The target is a bacterial acyl-CoA thioester hydrolase, or possibly one domain of it. The site consists of two short helical stretches and an adjoining acidic loop, and the binder is a nanobody.

Target sequence: MHTLPIQLRFNDIDTMGHVNNAVIMEFFDLGKARFFHECGFDTDMEDFTVMVVHVEVDFRGQIHLYDNVSVETAVERVGNKSLHLFQRVVKADGTLCAECRTVMSGYSRSAGTSAAIPDAVRALLTA

Starting nanobody: EVQLVESGGGVVQPGGSLRLSCVASRITLSLYNTAWYRQTPGNQRDWLATITSNGRLLYADSVKGRFTVSRDNAKNTVYLQMNSLRPEDTALYYCRDWRHGYWGQGTLVTVSS

Predicted starting complex, target first:
């Protein structure tokens, strides 16, 4: 799995002393963006992109300011027009804090509709 | 305007080798992903190989182990080394930059005995 260390900020912590759930969603987005960038799938490909169409999140444990946390990202599968991602937020000691499953749909800008995942993109995501 | 020019095609016998070149102008290839495709008449272009901006090398199953993509940043050129060529590799070969999506005229490879 791709792993991204998260720099927690003072303002990530709510008045209850732990990282807000909405901020955890931002960690998942950053993990996904970094994963795409590092595998070579930049979103600026001519006439093809992927768009989020479904997200499921389970919050499993609280995160506190001085915790060392990372976002892990993996491709679960690549369908004809869909990309299925699995992500976790974990502490350095292995504690599971959150899990996220995301479905993204391929999209053609010129056609204005869903599109099959090109073979070149499929190879980048599964290699 | 961005231009990609393929060259190095020709006629070879089965089992032979060729090296194709893709020279770019008005774009620095090392900043983007560059991919090779081929097309036979009446068919869609098939993806063959990619070199990413960060240097990853990816191959379609049909050419894995026989073809190698590489980049020479000083010459702003991407290469496709084709070994162990087969008659089914006969096609018009294109390179393409992912960001800008241009198709050139291609370079013809003919593999026949």
């Amino acid at each position: 799995m791709h792993t991204l260390p998260i720099q927690l900020r003072f303002n990530d912590i709510d008045t209850m002393g732990h990282v807000n759930n909405a901020v955890i969603m931002e960690f998942f987005d950053l993990g996904k963006a970094r994963f795409f960038h590092e595998c070579g799938f930049d979103t600026d490909m001519e006439d093809f992109t992927v768009m989020v169409v479904h997200v499921e999140v389970d919050f499993r444990g609280q995160i506190h300011l001085y915790d060392n946390v990372s976002v892990e990202t993996a491709v679960e599968r690549v369908g004809n027009k869909s990309l299925h991602l699995f992500q976790r937020v974990v502490k350095a000691d292995g504690t599971l804090c959150a899990e996220c499953r995301t479905v993204m749909s391929g999209y053609s800008r010129s056609a204005g509709t869903s599109a099959a995942i090109p073979d070149a993109v499929r190879a980048l995501l599964t290699a | 305007e961005v231009q990609l020019v393929e060259s190095g095609g020709g006629v070879v016998q089965p089992g032979g080798s060729l090296r194709l070149s893709c020279v770019a102008s008005r774009i620095t290839l090392s900043l983007y992903n560059t991919a090779w495709y081929r097309q036979t008449p009446g068919n869609q272009r098939d993806w063959l190989a990619t070199i990413t901006s960060n240097g990853r090398l990816l191959y379609a199953d049909s050419v894995k182990g026989r073809f190698t993509v590489s980049r020479d940043n000083a010459k702003n050129t991407v290469y496709l080394q084709m070994n162990s060529l087969r008659p089914e590799d006969t096609a018009l070969y294109y390179c393409r930059d992912w960001r800008h999506g241009y198709w050139g005229q291609g370079t013809l490879v003919t593999v026949s005995s």

All structures and changes in binding described here are predictions rather than measurements. Numbering runs sequentially along each chain, not by an antibody scheme.

At the start, the nanobody's CDR3 meets the acidic loop: Arg96 and Arg99 form salt bridges with target Glu46 and Asp44, while Trp98 rests on nearby nonpolar residues. Asn33 in CDR1 and Asn54 and Arg56 in CDR2 hydrogen-bond to the target's backbone. Binder Trp47 and Leu58 lie against the target's C-terminal helix. Each variant is built on and compared with the baseline, the best design so far.

Arg99→Gln in CDR3 is predicted to destabilize the complex. Arginine lies against target Asp44 and pairs with its charge, whereas neutral glutamine only grazes the loop. The missing salt bridge is the likely cost.

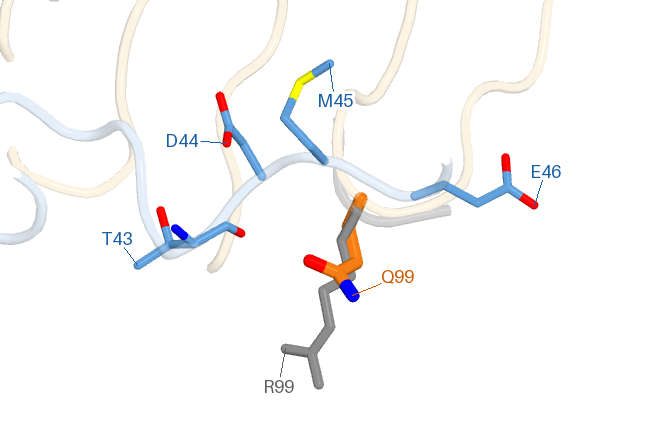
Arg99→Gln, with the old side chain in gray, the new one in orange and target Thr43, Asp44, Met45 and Glu46 in blue. Here and below, any dashes link polar atoms that lie close in one sampled model; only those that persist from model to model count as bonds in the text.

Next door, His100→Leu gives weaker predicted binding. Histidine just brushes target Glu46, and leucine makes no lasting contact. So small a difference does not explain the result.

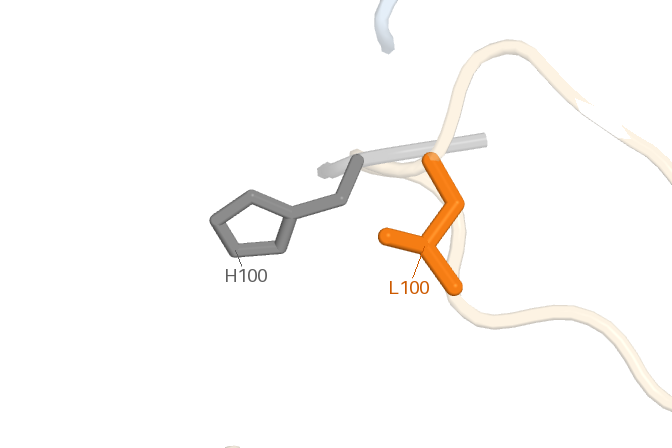
His100→Leu, with no target residue near enough to draw.

Together, Asn54→Arg, Leu58→Val and Arg99→Lys are predicted to stabilize the complex, and this variant becomes the baseline. In CDR2, position 54 gives up its hydrogen bond to the backbone of target Glu38, while Val58 touches target Ala123 as well as Leu124. Binder Arg56 now leans on Leu124 and reaches the backbone of target Ala127. Lys99 keeps the salt bridge to target Asp44 and adds hydrogen bonds to the backbones of Asp44 and Glu46. Both loops may be seated better, but no single mutation can take the credit.

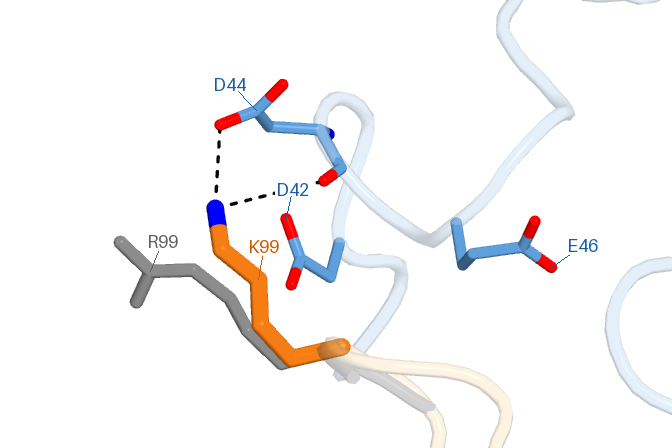
Arg99→Lys beside target Asp42, Asp44 and Glu46.

Leu31→Arg in CDR1 leaves predicted affinity essentially unchanged and is not kept. Neither side chain engages the target steadily, so the added charge apparently finds no partner.

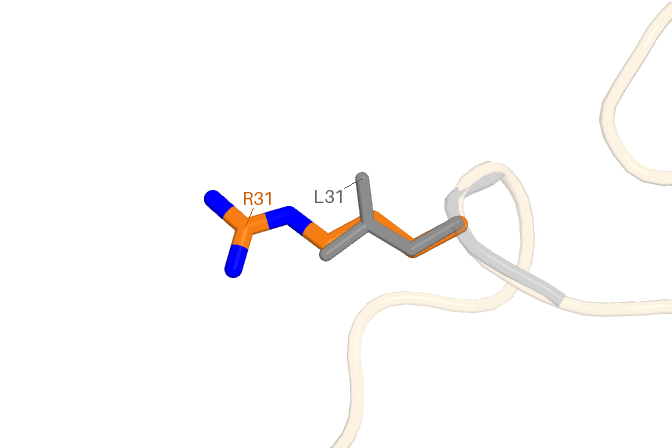
Leu31→Arg, with no target residue within drawing range.

Leu57→Thr in CDR2 is predicted to be tolerated, with no gain, so the baseline stays. Although both neighbors touch the target, neither leucine nor threonine at this position does so consistently.

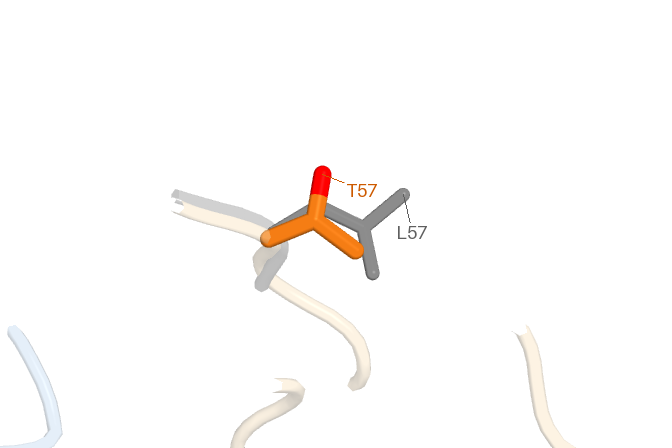
Leu57→Thr, with no target residue close enough to show.

Arg56→Trp is predicted to be severely damaging. Arginine ties the two helical stretches together, hydrogen-bonding to the backbones of target Cys39, Leu124 and Ala127 while lying against the first two. Tryptophan merely skims target Glu38. Its rigid ring, with a single donor, probably cannot replace a flexible side chain that donates in several directions.

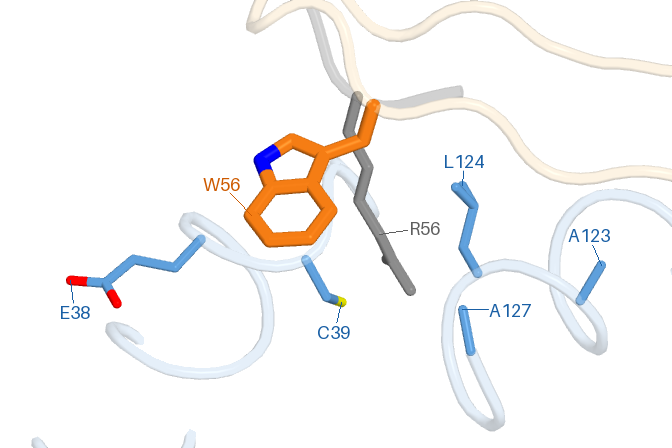
Arg56→Trp among target Glu38, Cys39, Leu124 and Ala127.

With Thr50→Asp in CDR2, predicted affinity is much lower. Threonine makes only glancing contact with target Ala120, and the variant cannot be placed reliably on the target. A carboxylate may be poorly accommodated beside this nonpolar helix face, though that is conjecture.

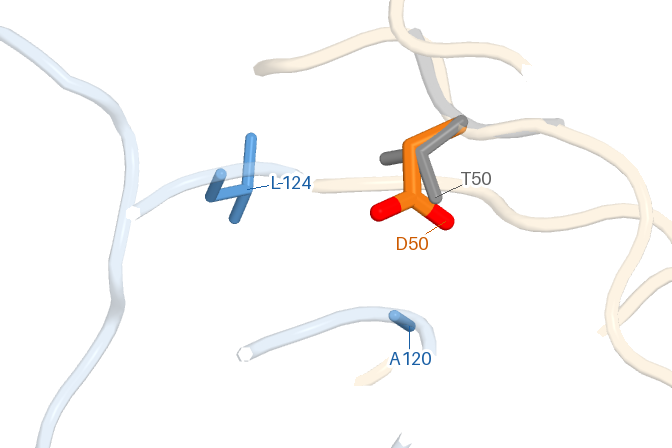
Thr50→Asp overlaid on the baseline's pose, near target Ala120 and Leu124.

Arg96→Tyr in CDR3 makes little difference to predicted binding, and arginine stays. The salt bridge to target Glu46 gives way to a faint contact. That ion pair may contribute little overall, as is common when water competes for the charges.

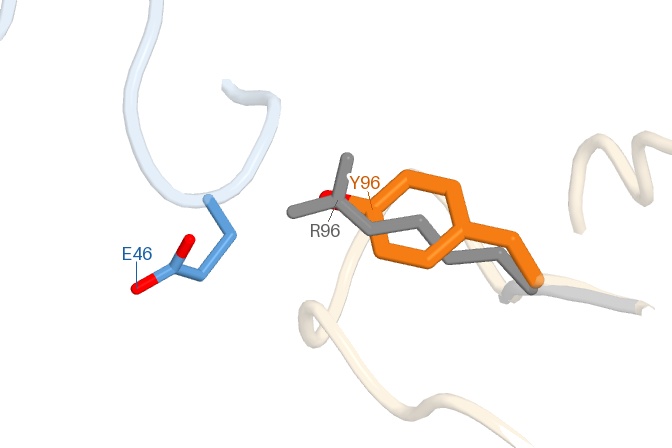
Arg96→Tyr next to target Glu46.

Arg56→Gln is predicted to be about neutral and is not carried forward. Glutamine loses arginine's hydrogen bonds but stays against target Cys39 and bonds to the backbone of Glu38. Binder Lys99 also lets go of the target's Asp44 backbone. A flexible polar side chain seems sufficient at 56, even without a charge.

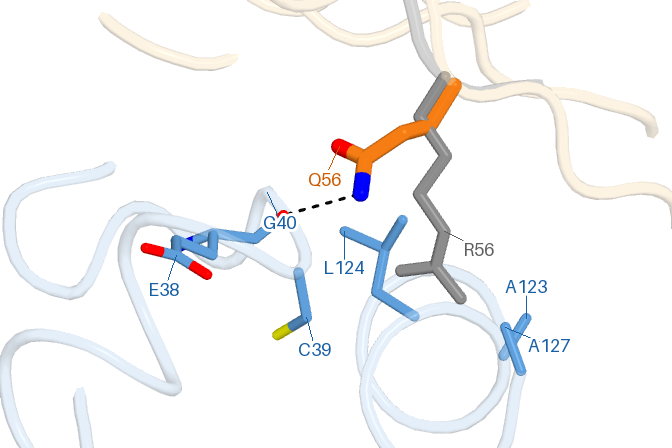
Arg56→Gln with target Glu38, Cys39, Gly40, Leu124 and Ala127.

Combining Asn33→Gly, Thr52→Ile and Arg56→Tyr is expected to hurt badly. In the baseline, Asn33 hydrogen-bonds to target Gly40, Thr52 sits against that glycine, and Arg56 spans the helices. The variant has no trustworthy bound arrangement. Losing several backbone contacts at once is a plausible cause, but the effects cannot be separated.

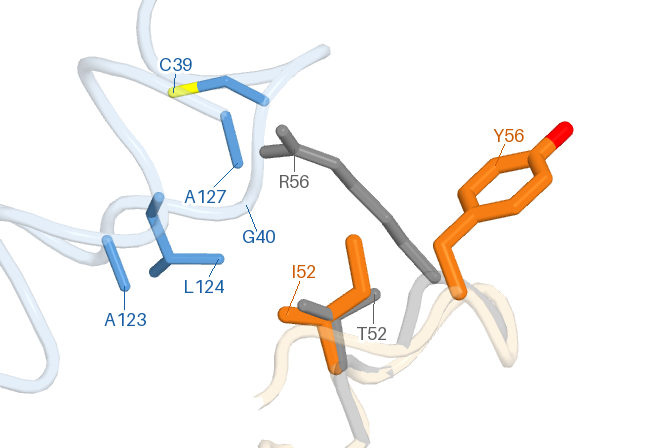
Arg56→Tyr and Thr52→Ile overlaid on the baseline's pose, near target Cys39, Gly40 and Leu124.

Asn33→Phe lowers predicted affinity. The hydrogen bond to target Gly40 is traded for nonpolar contact with Met45 and Leu124. Elsewhere, binder Arg54 and Trp98 pick up target His37 and Pro118, but binder Arg56 and Val58 stop packing against Leu124, and Arg96 loses its salt bridge. The ring appears to make room at its neighbors' expense.

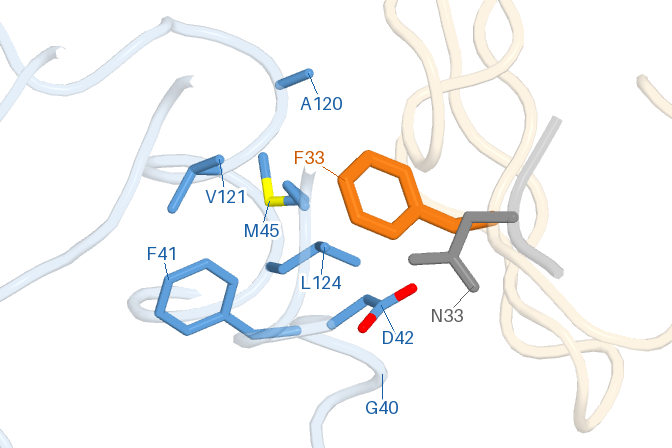
Asn33→Phe among target Gly40, Met45, Val121 and Leu124.

Predicted binding is weaker with Arg56→Val. Valine only brushes target Glu38 and Cys39, and its short side chain cannot hydrogen-bond, which probably explains why it fares worse than glutamine. Binder Arg54 settles against Glu38, but Lys99 loses its backbone pairing with target Glu46.

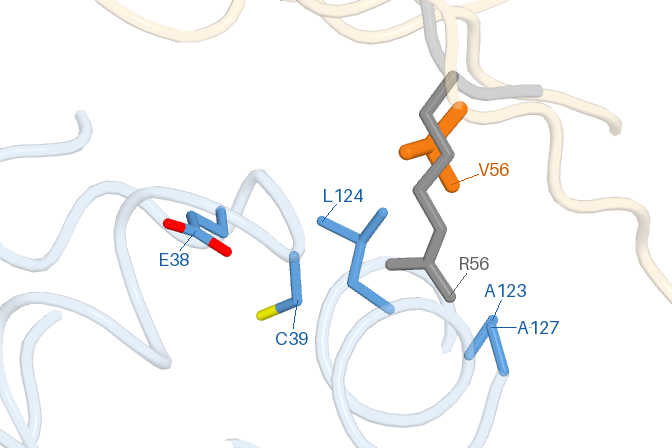
Arg56→Val facing target Glu38, Cys39, Leu124 and Ala127.

Gly101→Phe in CDR3 is expected to hurt. The ring lies against target Glu46, which glycine hardly reaches, yet binder Lys99 loses its hydrogen bonds to the backbones of target Asp44 and Glu46. Glycine's small size or flexibility may let CDR3 adopt the shape those bonds need.

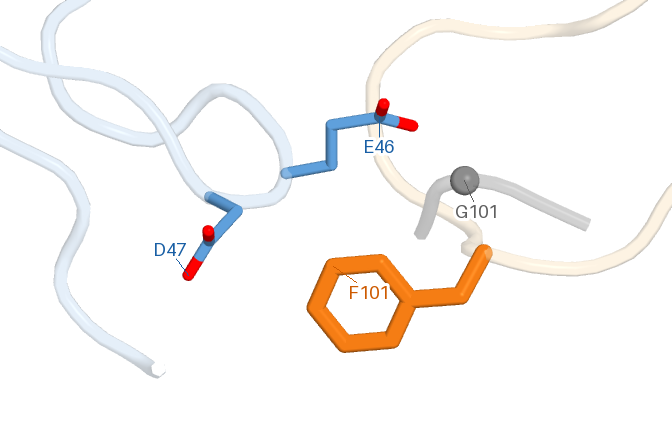
Gly101→Phe beside target Glu46 and Asp47.

The variant carrying Asn33→His, Lys99→Arg and His100→Arg is predicted to destabilize the complex greatly. His33 retains the bond to target Gly40, Arg99 forms salt bridges with target Asp42 and Asp44, and Arg100 finds no stable partner. However, binder residues 98 and 99 both lose their hydrogen bonds to the target's backbone. That loss may outweigh the extra charge pairing, though no one mutation can be blamed.

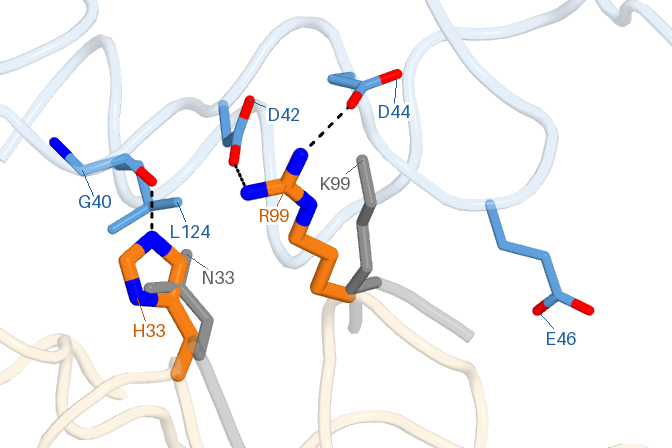
Lys99→Arg and Asn33→His with target Gly40, Asp42, Asp44 and Glu46.

Asn33→Ser is predicted to be damaging. Serine is polar but apparently too short to keep the hydrogen bond to target Gly40. Binder Trp98 also loses touch with target Val121, and Lys99 with the Asp44 backbone.

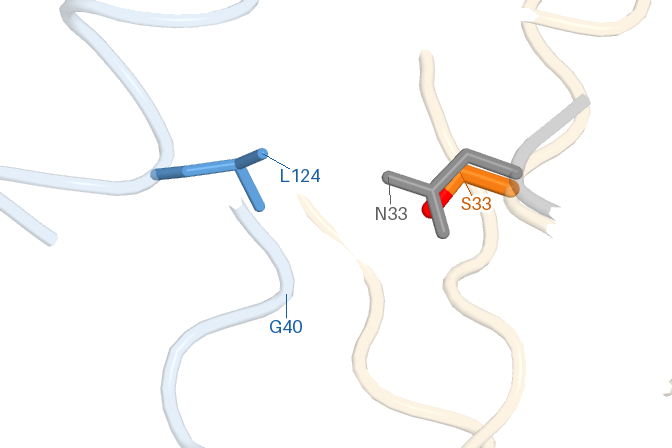
Asn33→Ser near target Gly40 and Leu124.

Trp98→Glu in CDR3 is predicted to be advantageous and joins the baseline. Tryptophan's packing against target Met45, Ala120, Val121 and Leu124 disappears, as does the bond from binder Lys99 to the target's Asp44 backbone. Position 98 keeps its backbone pairing with target Glu46. These contacts do not explain the gain, particularly for an acid placed near an acidic loop.

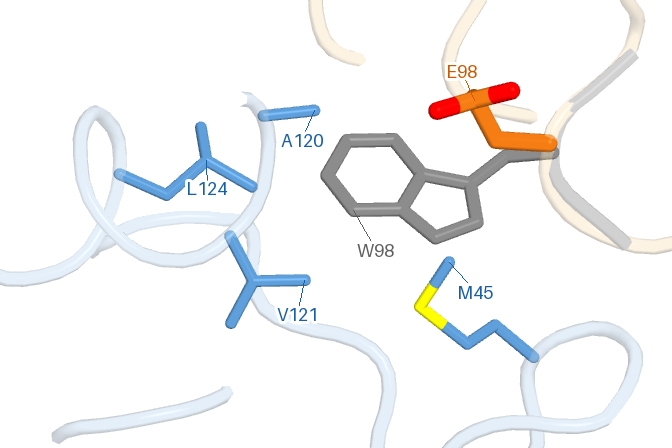
Trp98→Glu with target Met45, Ala120, Val121 and Leu124.

Val58→Gln makes predicted binding much weaker. Glutamine touches target Ala123 but no longer Leu124. Binder Arg56 loses its packing against Leu124 and its bond to target Ala127, and Thr52 comes away from target Gly40, although Lys99 regains the Asp44 backbone. A longer, polar side chain on this nonpolar patch seems to unseat CDR2.

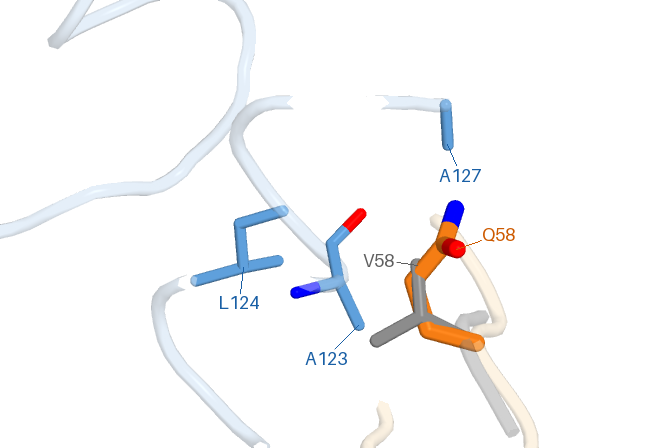
Val58→Gln against target Ala123, Leu124 and Ala127.

Arg54→Asn, Glu98→Trp and Lys99→Arg, which restore three starting residues, lower predicted affinity. Asn54 recovers its bond to the backbone of target Glu38, and Trp98 its nonpolar contacts. But where the baseline's Lys99 bridges both target Asp42 and Asp44 and pairs with the Glu46 backbone, Arg99 bridges only Asp42 and rests against Asp44. That looser hold may contribute, though the mutations are not isolated.

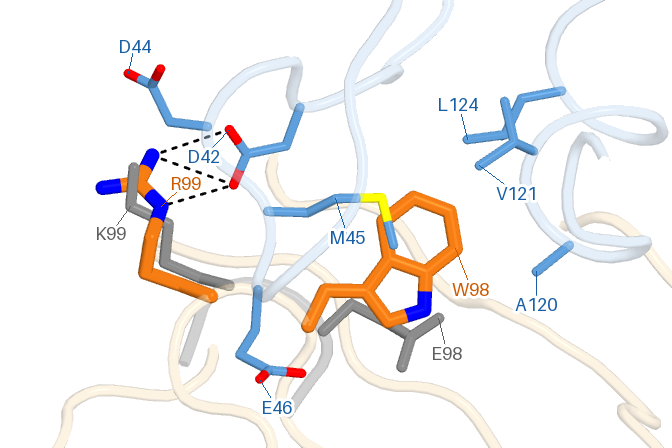
Glu98→Trp and Lys99→Arg with target Asp42, Asp44, Met45, Glu46 and Leu124.

The best design therefore carries Asn54→Arg, Leu58→Val, Trp98→Glu and Arg99→Lys. Its predicted binding is far stronger than that of the starting nanobody, and its interface is modelled with confidence.

Final nanobody: EVQLVESGGGVVQPGGSLRLSCVASRITLSLYNTAWYRQTPGNQRDWLATITSRGRLVYADSVKGRFTVSRDNAKNTVYLQMNSLRPEDTALYYCRDEKHGYWGQGTLVTVSS

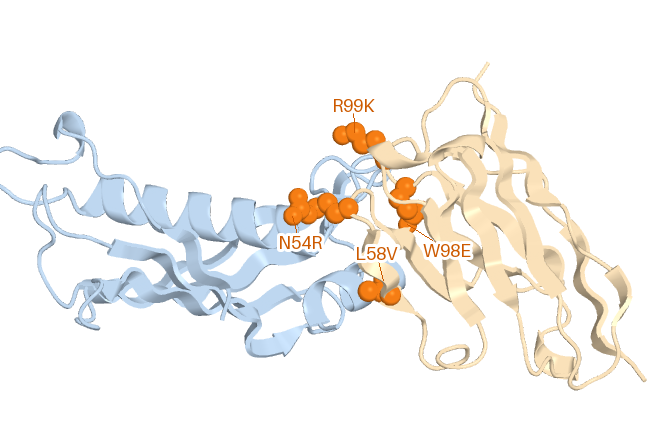
The final complex, with the target in pale blue, the binder in pale orange and side chains that differ from the start as orange spheres.

Against this target, the predictions favor a binder that hydrogen-bonds to exposed backbone. At the acidic loop, that means pairing the main chain of binder residues 98 and 99 with target Glu46, with a positive side chain at 99, lysine in the best design, for Asp42 and Asp44. Glutamate is preferred to tryptophan at 98, and the salt bridge from Arg96 appears dispensable. Binder position 33 favors asparagine for target Gly40, and 56 a long, flexible donor such as arginine or glutamine. The helix face at target Ala123 and Leu124 suits a nonpolar residue such as valine at 58, alongside the binder's Trp47, which is never varied.

In the binder, the predictions argue against tryptophan or valine at 56, phenylalanine or serine at 33, aspartate at 50, glutamine at 58 or 99, leucine at 100 and bulk at 101. Extra packing or charge tends not to pay when it costs the backbone pairing with target Glu46.